How does one small protein fit a surface that is oily in some places and charged in others? On this WGR domain-containing protein from Micromonosporaceae, the site spans a helix and neighbouring strands, with methionines and valines close to acids and arginines. A binder must cover nonpolar surface without stranding charges away from water.

The target sequence, possibly one domain of the full protein, is: MGRVEHWFNRSYRAGRRDVYLLRTPTGWQVVGREGGSGGREVTYYFDDEAEARRMVQAMKDAVPAHLGNWALMPQPPGR

The starting binder, a nanobody, is: QVQLQESGGGLVQAGGSLRLSCAASRSLRFLISMNWYRQPPGMQRELVATIKGSGRTNYADSVKGRFTISRDRARNTVYLQMNSLKPEDTGVYYCNAVQIASGGFEPEEYWGQGTQVTVSS

Here is the predicted structure of the unmutated complex.
Amino acid sequence: MGRVEHWFNRSYRAGRRDVYLLRTPTGWQVVGREGGSGGREVTYYFDDEAEARRMVQAMKDAVPAHLGNWALMPQPPGR
Amino acid sequence: QVQLQESGGGLVQAGGSLRLSCAASRSLRFLISMNWYRQPPGMQRELVATIKGSGRTNYADSVKGRFTISRDRARNTVYLQMNSLKPEDTGVYYCNAVQIASGGFEPEEYWGQGTQVTVSS
């Protein structure tokens, strides 16, 4: 299972949101995390990359505007 | 919060056609899927057709080639065009929508109240 993308909304603590796109042996996985390390995660599975990427965008769009300052992280997440 | 209202059901002879509509009370901006289910008399509810936020569609084998699901994003409405109807298509048809909850990542699911379709032989 390999991380392909990581989006971070540049907010901290309870306002922190992370969205991950991962490649799996059988398809794709999208994970949304609320509240940073140890926070609540919601996971969706897809056979199709395009559907997974639509989920990534839907997750980013669902976050309130004041928390939607998304950055694409090319490296494992920092703080 | 989101209410779904089905319409277009009724009595039709075998071989006939009906078009079901499902109007959402507000925009479904974070849509995962919209679905049609049906519950035949005395049977469990079954999935009939799906349209995903991407526009990709899937159908139960029993309706492939006869039913078409489509979406009018501007009208917040999904349709089920049902052609070549058979008596076994009789049942209550339910609209279902699943989207990402505002402010979170959890799915929210919405159901209509259903519309009766009766296909006479």
């Amino acid at each position: 299972m390999g991380r392909v993308e990581h989006w971070f909304n540049r907010s901290y603590r309870a306002g922190r949101r992370d969205v991950y796109l991962l490649r799996t042996p059988t398809g794709w996985q999208v994970v949304g995390r609320e509240g940073g390390s140890g926070g609540r995660e919601v996971t969706y599975y897809f056979d199709d990359e395009a559907e997974a990427r639509r989920m990534v965008q839907a997750m980013k769009d669902a976050v309130p505007a004041h928390l939607g300052n998304w950055a694409l992280m090319p490296q494992p997440p920092g703080r | 919060q989101v209410q779904l209202q089905e319409s277009g059901g009724g009595l039709v002879q075998a071989g006939g056609s009906l078009r079901l509509s499902c109007a959402a009370s507000r925009s479904l901006r974070f849509l995962i899927s919209m679905n049609w289910y049906r519950q035949p008399p005395g049977m469990q509810r079954e999935l009939v057709a799906t349209i995903k936020g991407s526009g990709r569609t899937n159908y139960a084998d029993s309706v492939k080639g006869r039913f078409t699901i489509s979406r009018d994003r501007a009208r917040n409405t999904v349709y089920l065009q049902m052609n070549s109807l058979k008596p076994e298509d009789t049942g209550v048809y339910y609209c279902n929508a699943v989207q990402i909850a505002s402010g979170g990542f959890e799915p929210e699911e919405y159901w209509g109240q259903g519309t009766q379709v009766t296909v006479s032989s």

All structures and outcomes here are model predictions, and none comes from an experiment. Residues are numbered sequentially along each chain, not by an antibody scheme. Each trial mutates the binding loops (CDR1, CDR2 and CDR3) of the working design, the best so far, and is compared with it.

What follows from glycine in place of Ser54 in CDR2 and alanine in place of Gly103 in CDR3? Computed binding goes down. Ser54 normally hydrogen-bonds to target Glu51, while Gly103 bonds backbone to backbone with target Ala62. The variant cannot be placed reliably, so the missing hydroxyl and added methyl are only suspects.

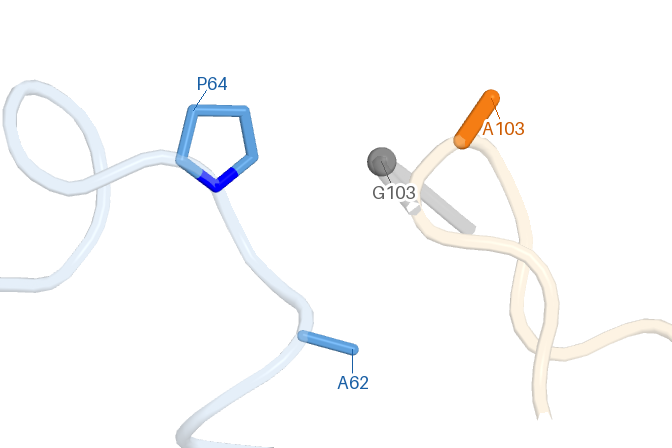
Alanine in place of Gly103 near target Ala62 and Pro64, with the old side chain gray, the new orange and the target's residues blue. The close-ups each come from a single predicted structure, whose polar contacts are dashed; the text counts only contacts that most of the models share.

How does the binder fare with serines in place of Ala101 and Gly103? It comes out behind in the prediction. Ala101 only grazes target Ala62, whereas Gly103 hydrogen-bonds to it. The new contacts are uncertain, but the loop may need glycine's unusual backbone freedom.

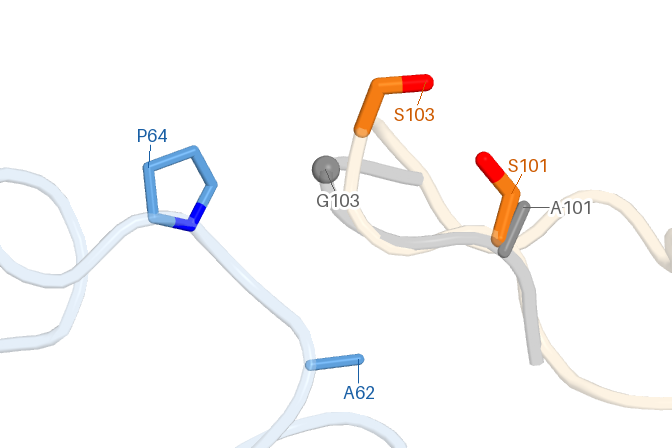
Serines in place of Gly103 and Ala101, beside target Ala62 and Pro64.

What about threonine in place of Arg56 and isoleucine in place of Ala101? Predicted binding is about the same, and neither is kept. Arginine's salt bridges to target Asp48 and Glu51 give way to a threonine hydrogen bond with Glu51, which may compensate. Isoleucine, like alanine, merely brushes target Ala62.

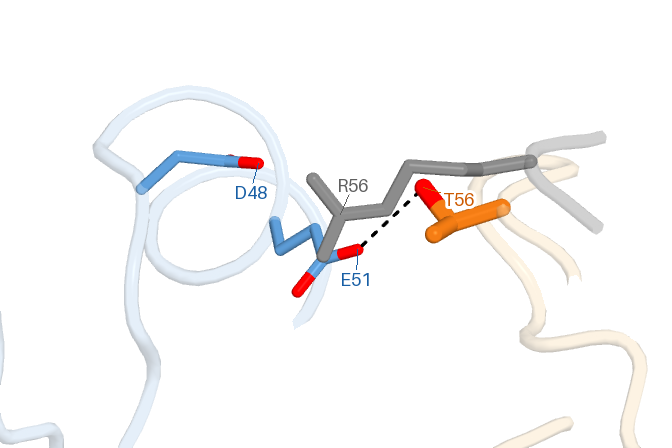
Threonine in place of Arg56, with target Asp48 and Glu51.

Where does a trial of glutamine in place of Gly103 and methionine in place of Pro107 lead? It brings a large predicted loss. Gly103 supplies the backbone bond to target Ala62, and Pro107 lies at the edge of target Tyr44. No dependable arrangement emerges, perhaps because glycine and proline both shape CDR3.

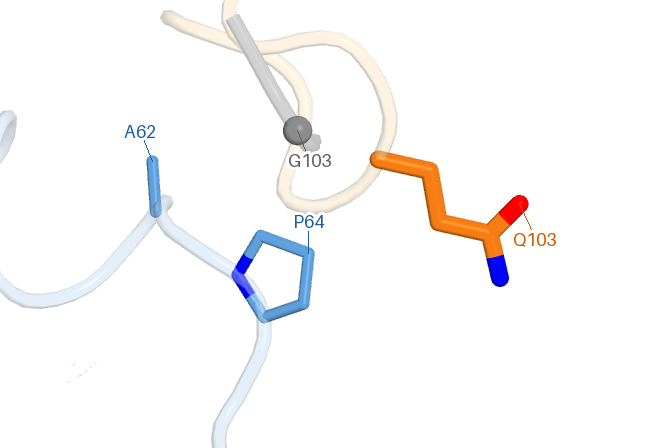
Glutamine in place of Gly103, laid onto the earlier design's pose near target Ala62 and Pro64.

What is the effect of leucine in place of Phe30 in CDR1 and lysine in place of Ile100 in CDR3? The pair is expected to hurt. Phe30 rests on target Asp61 and Ala62, and Ile100 on target Met55, Ala58 and Met59. The variant's position is unresolved, though burying lysine's charge on that nonpolar helix face is plausibly costly.

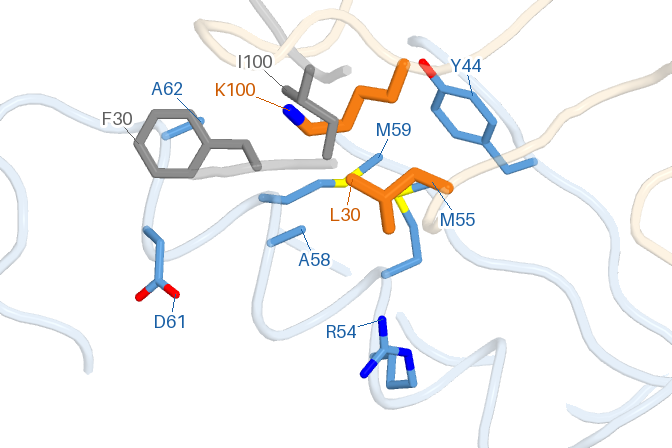
Lysine in place of Ile100 and leucine in place of Phe30, near target Met55, Ala58, Met59, Asp61 and Ala62.

How do valine in place of Ile32, aspartate in place of Ser102 and valine in place of Phe105 perform? Computed binding falls sharply. Ile32 leans on target Tyr44 and Met55, and Ser102 skims target Ala62. Phe105 nestles between strands and helix, among target residues including Arg17, Val19, Val42 and Met59. Valine may be too short for that space, but there is no trustworthy structure to check.

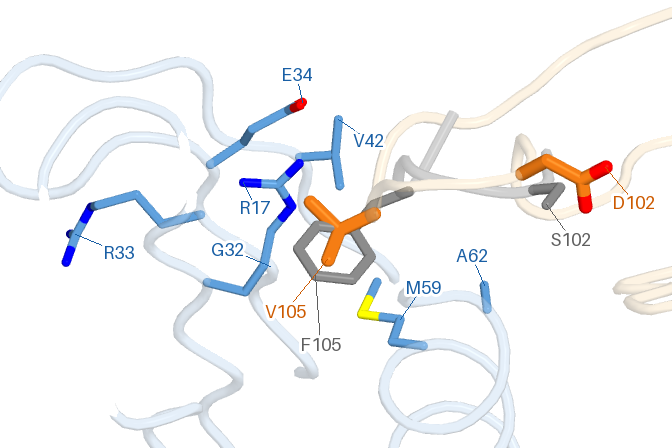
Valine in place of Phe105 and aspartate in place of Ser102, near target Arg17, Glu34, Val42, Met59 and Ala62.

What happens with tryptophan in place of Phe30 and tyrosine in place of Gly103? The variant is less likely to bind, by the model. Tryptophan keeps target Asp61 and Ala62 and adds Ala58. Tyrosine meets target Pro64, but the backbone bond to Ala62 disappears, a cost the extra packing may not repay.

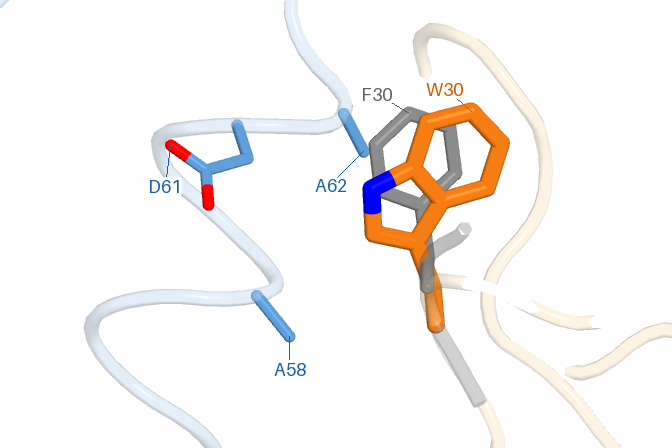
Tryptophan in place of Phe30, with target Ala58, Asp61 and Ala62.

What comes of alanine in place of Ile100, proline in place of Gly104 and isoleucine in place of Phe105? The design comes out far behind in the prediction. Ile100 and Phe105 provide broad nonpolar contact, while Gly104 lightly touches target Glu34 and Ala62. The new fit is undetermined; smaller side chains and a stiffer backbone could each contribute.

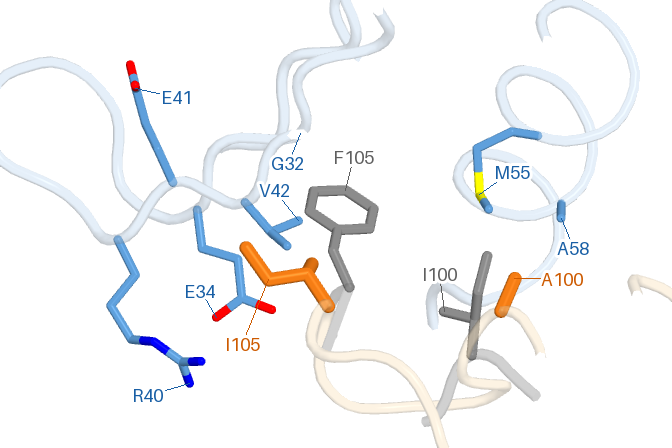
Isoleucine in place of Phe105 and alanine in place of Ile100, near target Gly32, Glu34, Val42, Met55 and Ala58.

How does aspartate in place of Ser54 combine with methionine in place of Glu106? They are expected to hurt greatly. Ser54 bonds to target Glu51, and Glu106 pairs with target Arg40 while touching Val42. Aspartate might repel Glu51, and methionine cannot form a salt bridge, although the model settles on no clear complex.

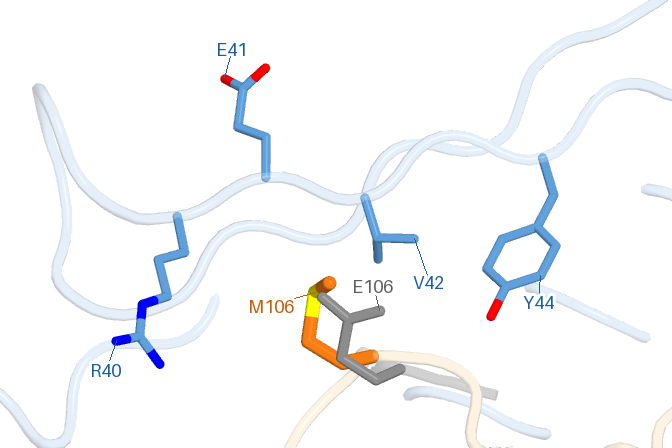
Methionine in place of Glu106, with target Arg40, Glu41, Val42 and Tyr44.

What do arginine in place of Ser54 and lysine in place of Arg56 do? They give a predicted loss. The new arginine gives up serine's bond to target Glu51 and lies against the target's own Arg54, a like charge. Lysine scarcely reaches target Asp48 and Glu51, so the salt bridges vanish too.

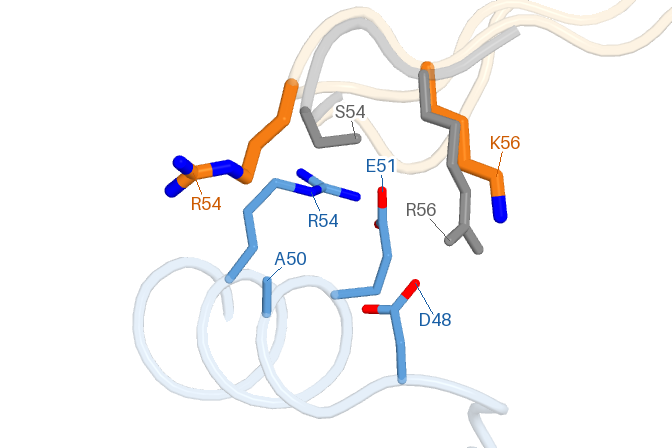
Arginine in place of Ser54 and lysine in place of Arg56, near target Asp48, Glu51 and Arg54.

And arginine in place of Lys52 with glutamate in place of Gly53, both in CDR2? Computed binding goes up, and both mutations enter the working design. Lys52 hardly meets target Glu51, and Gly53 has no lasting partner. Now Arg52 forms a salt bridge with target Glu51, and Glu53 with target Arg54. Matching these neighbouring helix charges probably explains the gain, though neither mutation is tested alone.

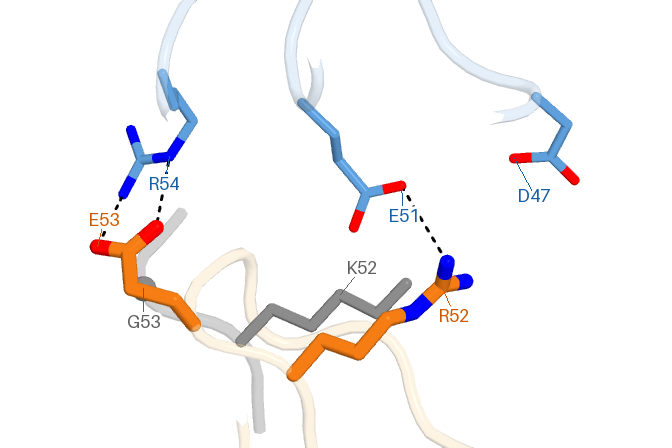
Arginine in place of Lys52 and glutamate in place of Gly53, with target Asp47, Glu51 and Arg54.

How does this design respond to methionine in place of Phe30, glycine in place of Arg56 and tryptophan in place of Glu106? It becomes much less likely to bind, by the model. The trial removes the ring on target Asp61 and Ala62 and the charge facing target Asp48 and Glu51, while adding bulk by target Val42. Without a credible placement, these effects cannot be separated.

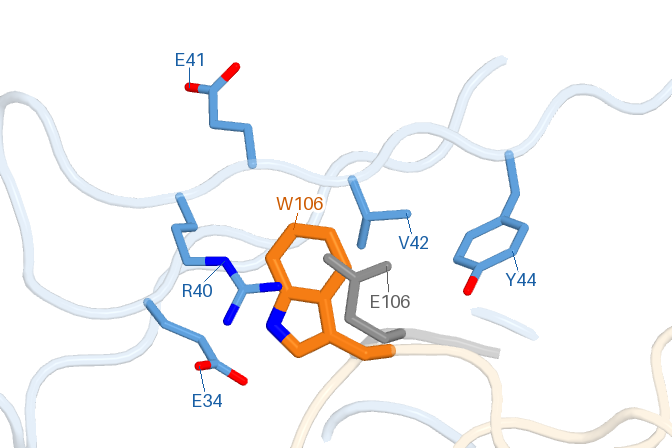
Tryptophan in place of Glu106, near target Glu34, Arg40, Val42 and Tyr44.

What results from arginine in place of Ser54 and glutamate in place of Ile100? The predicted loss is large. Ser54 bonds to target Glu51, and Ile100 covers target Met55, Ala58 and Met59. The new contacts are unknown, but the result fits the earlier lysine trial: this patch seems unsuited to either charge.

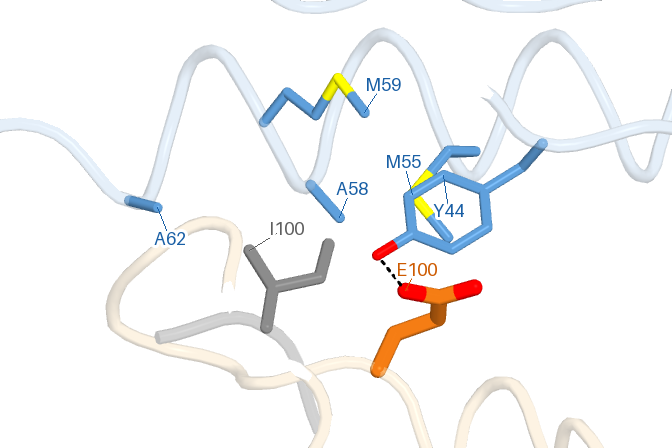
Glutamate in place of Ile100, near target Met55, Ala58 and Met59.

How about lysine in place of Arg56 and leucine in place of Ile100? The pair comes out ahead in the prediction and is carried forward. Lysine retains the salt bridges to target Asp48 and Glu51 and adds Asp47. Leucine keeps isoleucine's helix contacts and reaches target Tyr44, while binder Phe30 gains target Ala58. Lysine's poor reach earlier may therefore reflect its neighbours in CDR2, which then included arginine at position 54.

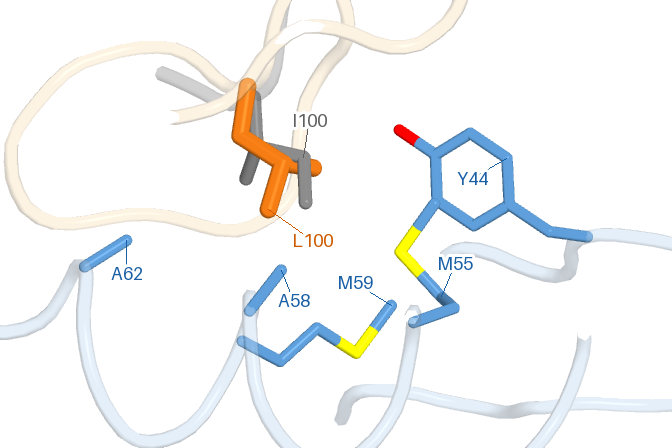
Leucine in place of Ile100, near target Tyr44, Met55, Ala58 and Met59.

What follows from glycine in place of Ala101, methionine in place of Phe105 and leucine in place of Glu106? There is a predicted gain, and all three join the working design. Gly101 brushes target Ala62, where alanine by now has no stable contact. Met105 keeps the backbone bonds to target Glu34 and Tyr44 and much of the ring's packing, trading target Arg33 and Val42 for Trp70. Its long, flexible chain may fit where branched valine and isoleucine do not.

Leu106 loses the salt bridge to target Arg40 but lies against Glu34, Arg40 and Val42, adding a backbone bond to Glu34. Meanwhile binder Leu100 exchanges target Tyr44 for Ala62. The credit belongs to the set.

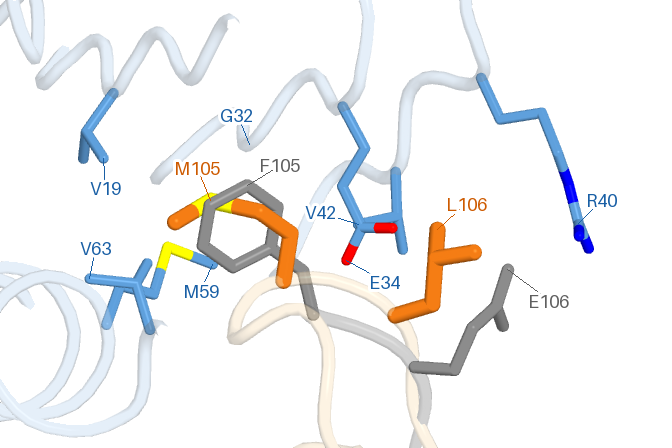
Methionine in place of Phe105 and leucine in place of Glu106, near target Val19, Glu34, Arg40, Val42 and Met59.

How do glycine in place of Leu100 and serine in place of Gly103 fare? Computed binding drops steeply. Leu100 covers target Met55, Ala58, Met59 and Ala62, and Gly103's backbone now bonds to target Arg17. Lost packing and altered loop shape are reasonable explanations, though the variant has no reliable modelled position.

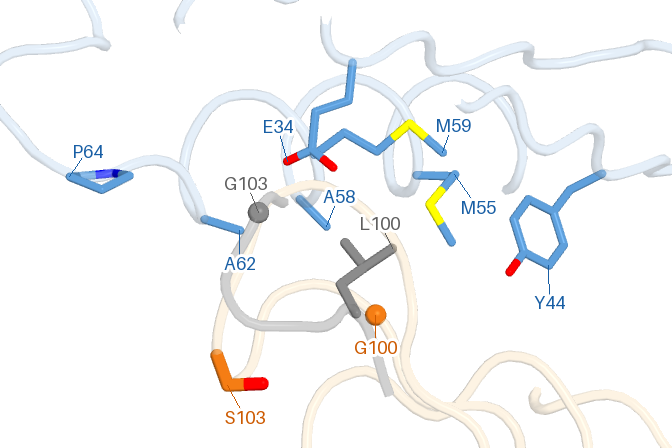
Glycine in place of Leu100 and serine in place of Gly103, near target Met55, Ala58, Met59, Ala62 and Pro64.

The best design overall carries Arg52, Glu53, Lys56, Leu100, Gly101, Met105 and Leu106. It comes out far ahead of the start in the prediction, with a confidently modelled interface.

Its sequence is: QVQLQESGGGLVQAGGSLRLSCAASRSLRFLISMNWYRQPPGMQRELVATIRESGKTNYADSVKGRFTISRDRARNTVYLQMNSLKPEDTGVYYCNAVQLGSGGMLPEEYWGQGTQVTVSS

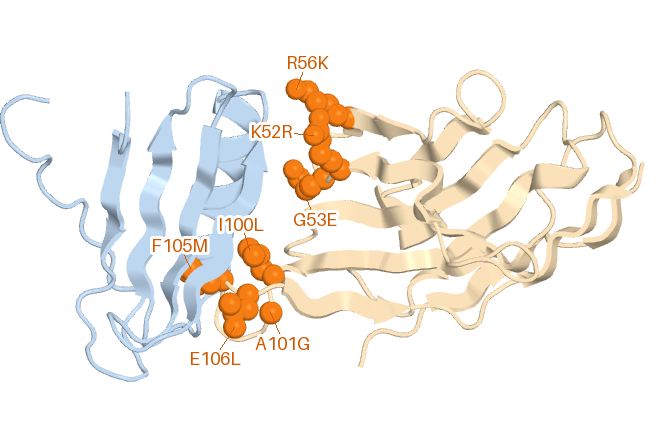
The final complex, with the target pale blue, the binder pale orange and side chains that differ from the start as orange spheres.

The predictions favor a nonpolar centre. Binder Leu100 covers the target helix, flanked by Phe30 and Ile32. Position 105 suits a long or large hydrophobic side chain, methionine or phenylalanine, with its backbone bonded to target Glu34 and Tyr44, and Leu106 extends the packing across the strands.

Beside that centre they favor complementary charge in CDR2: Arg52 and Lys56 toward the target's acidic cluster of Asp47, Asp48 and Glu51, Glu53 toward target Arg54, and a small hydrogen-bonding serine at binder position 54.

Because mutations always come in groups, the warnings are inferences. The predictions argue against charged or tiny residues at binder position 100, valine or isoleucine at 105, and replacing Phe30, Ser54 or the flexible Gly103.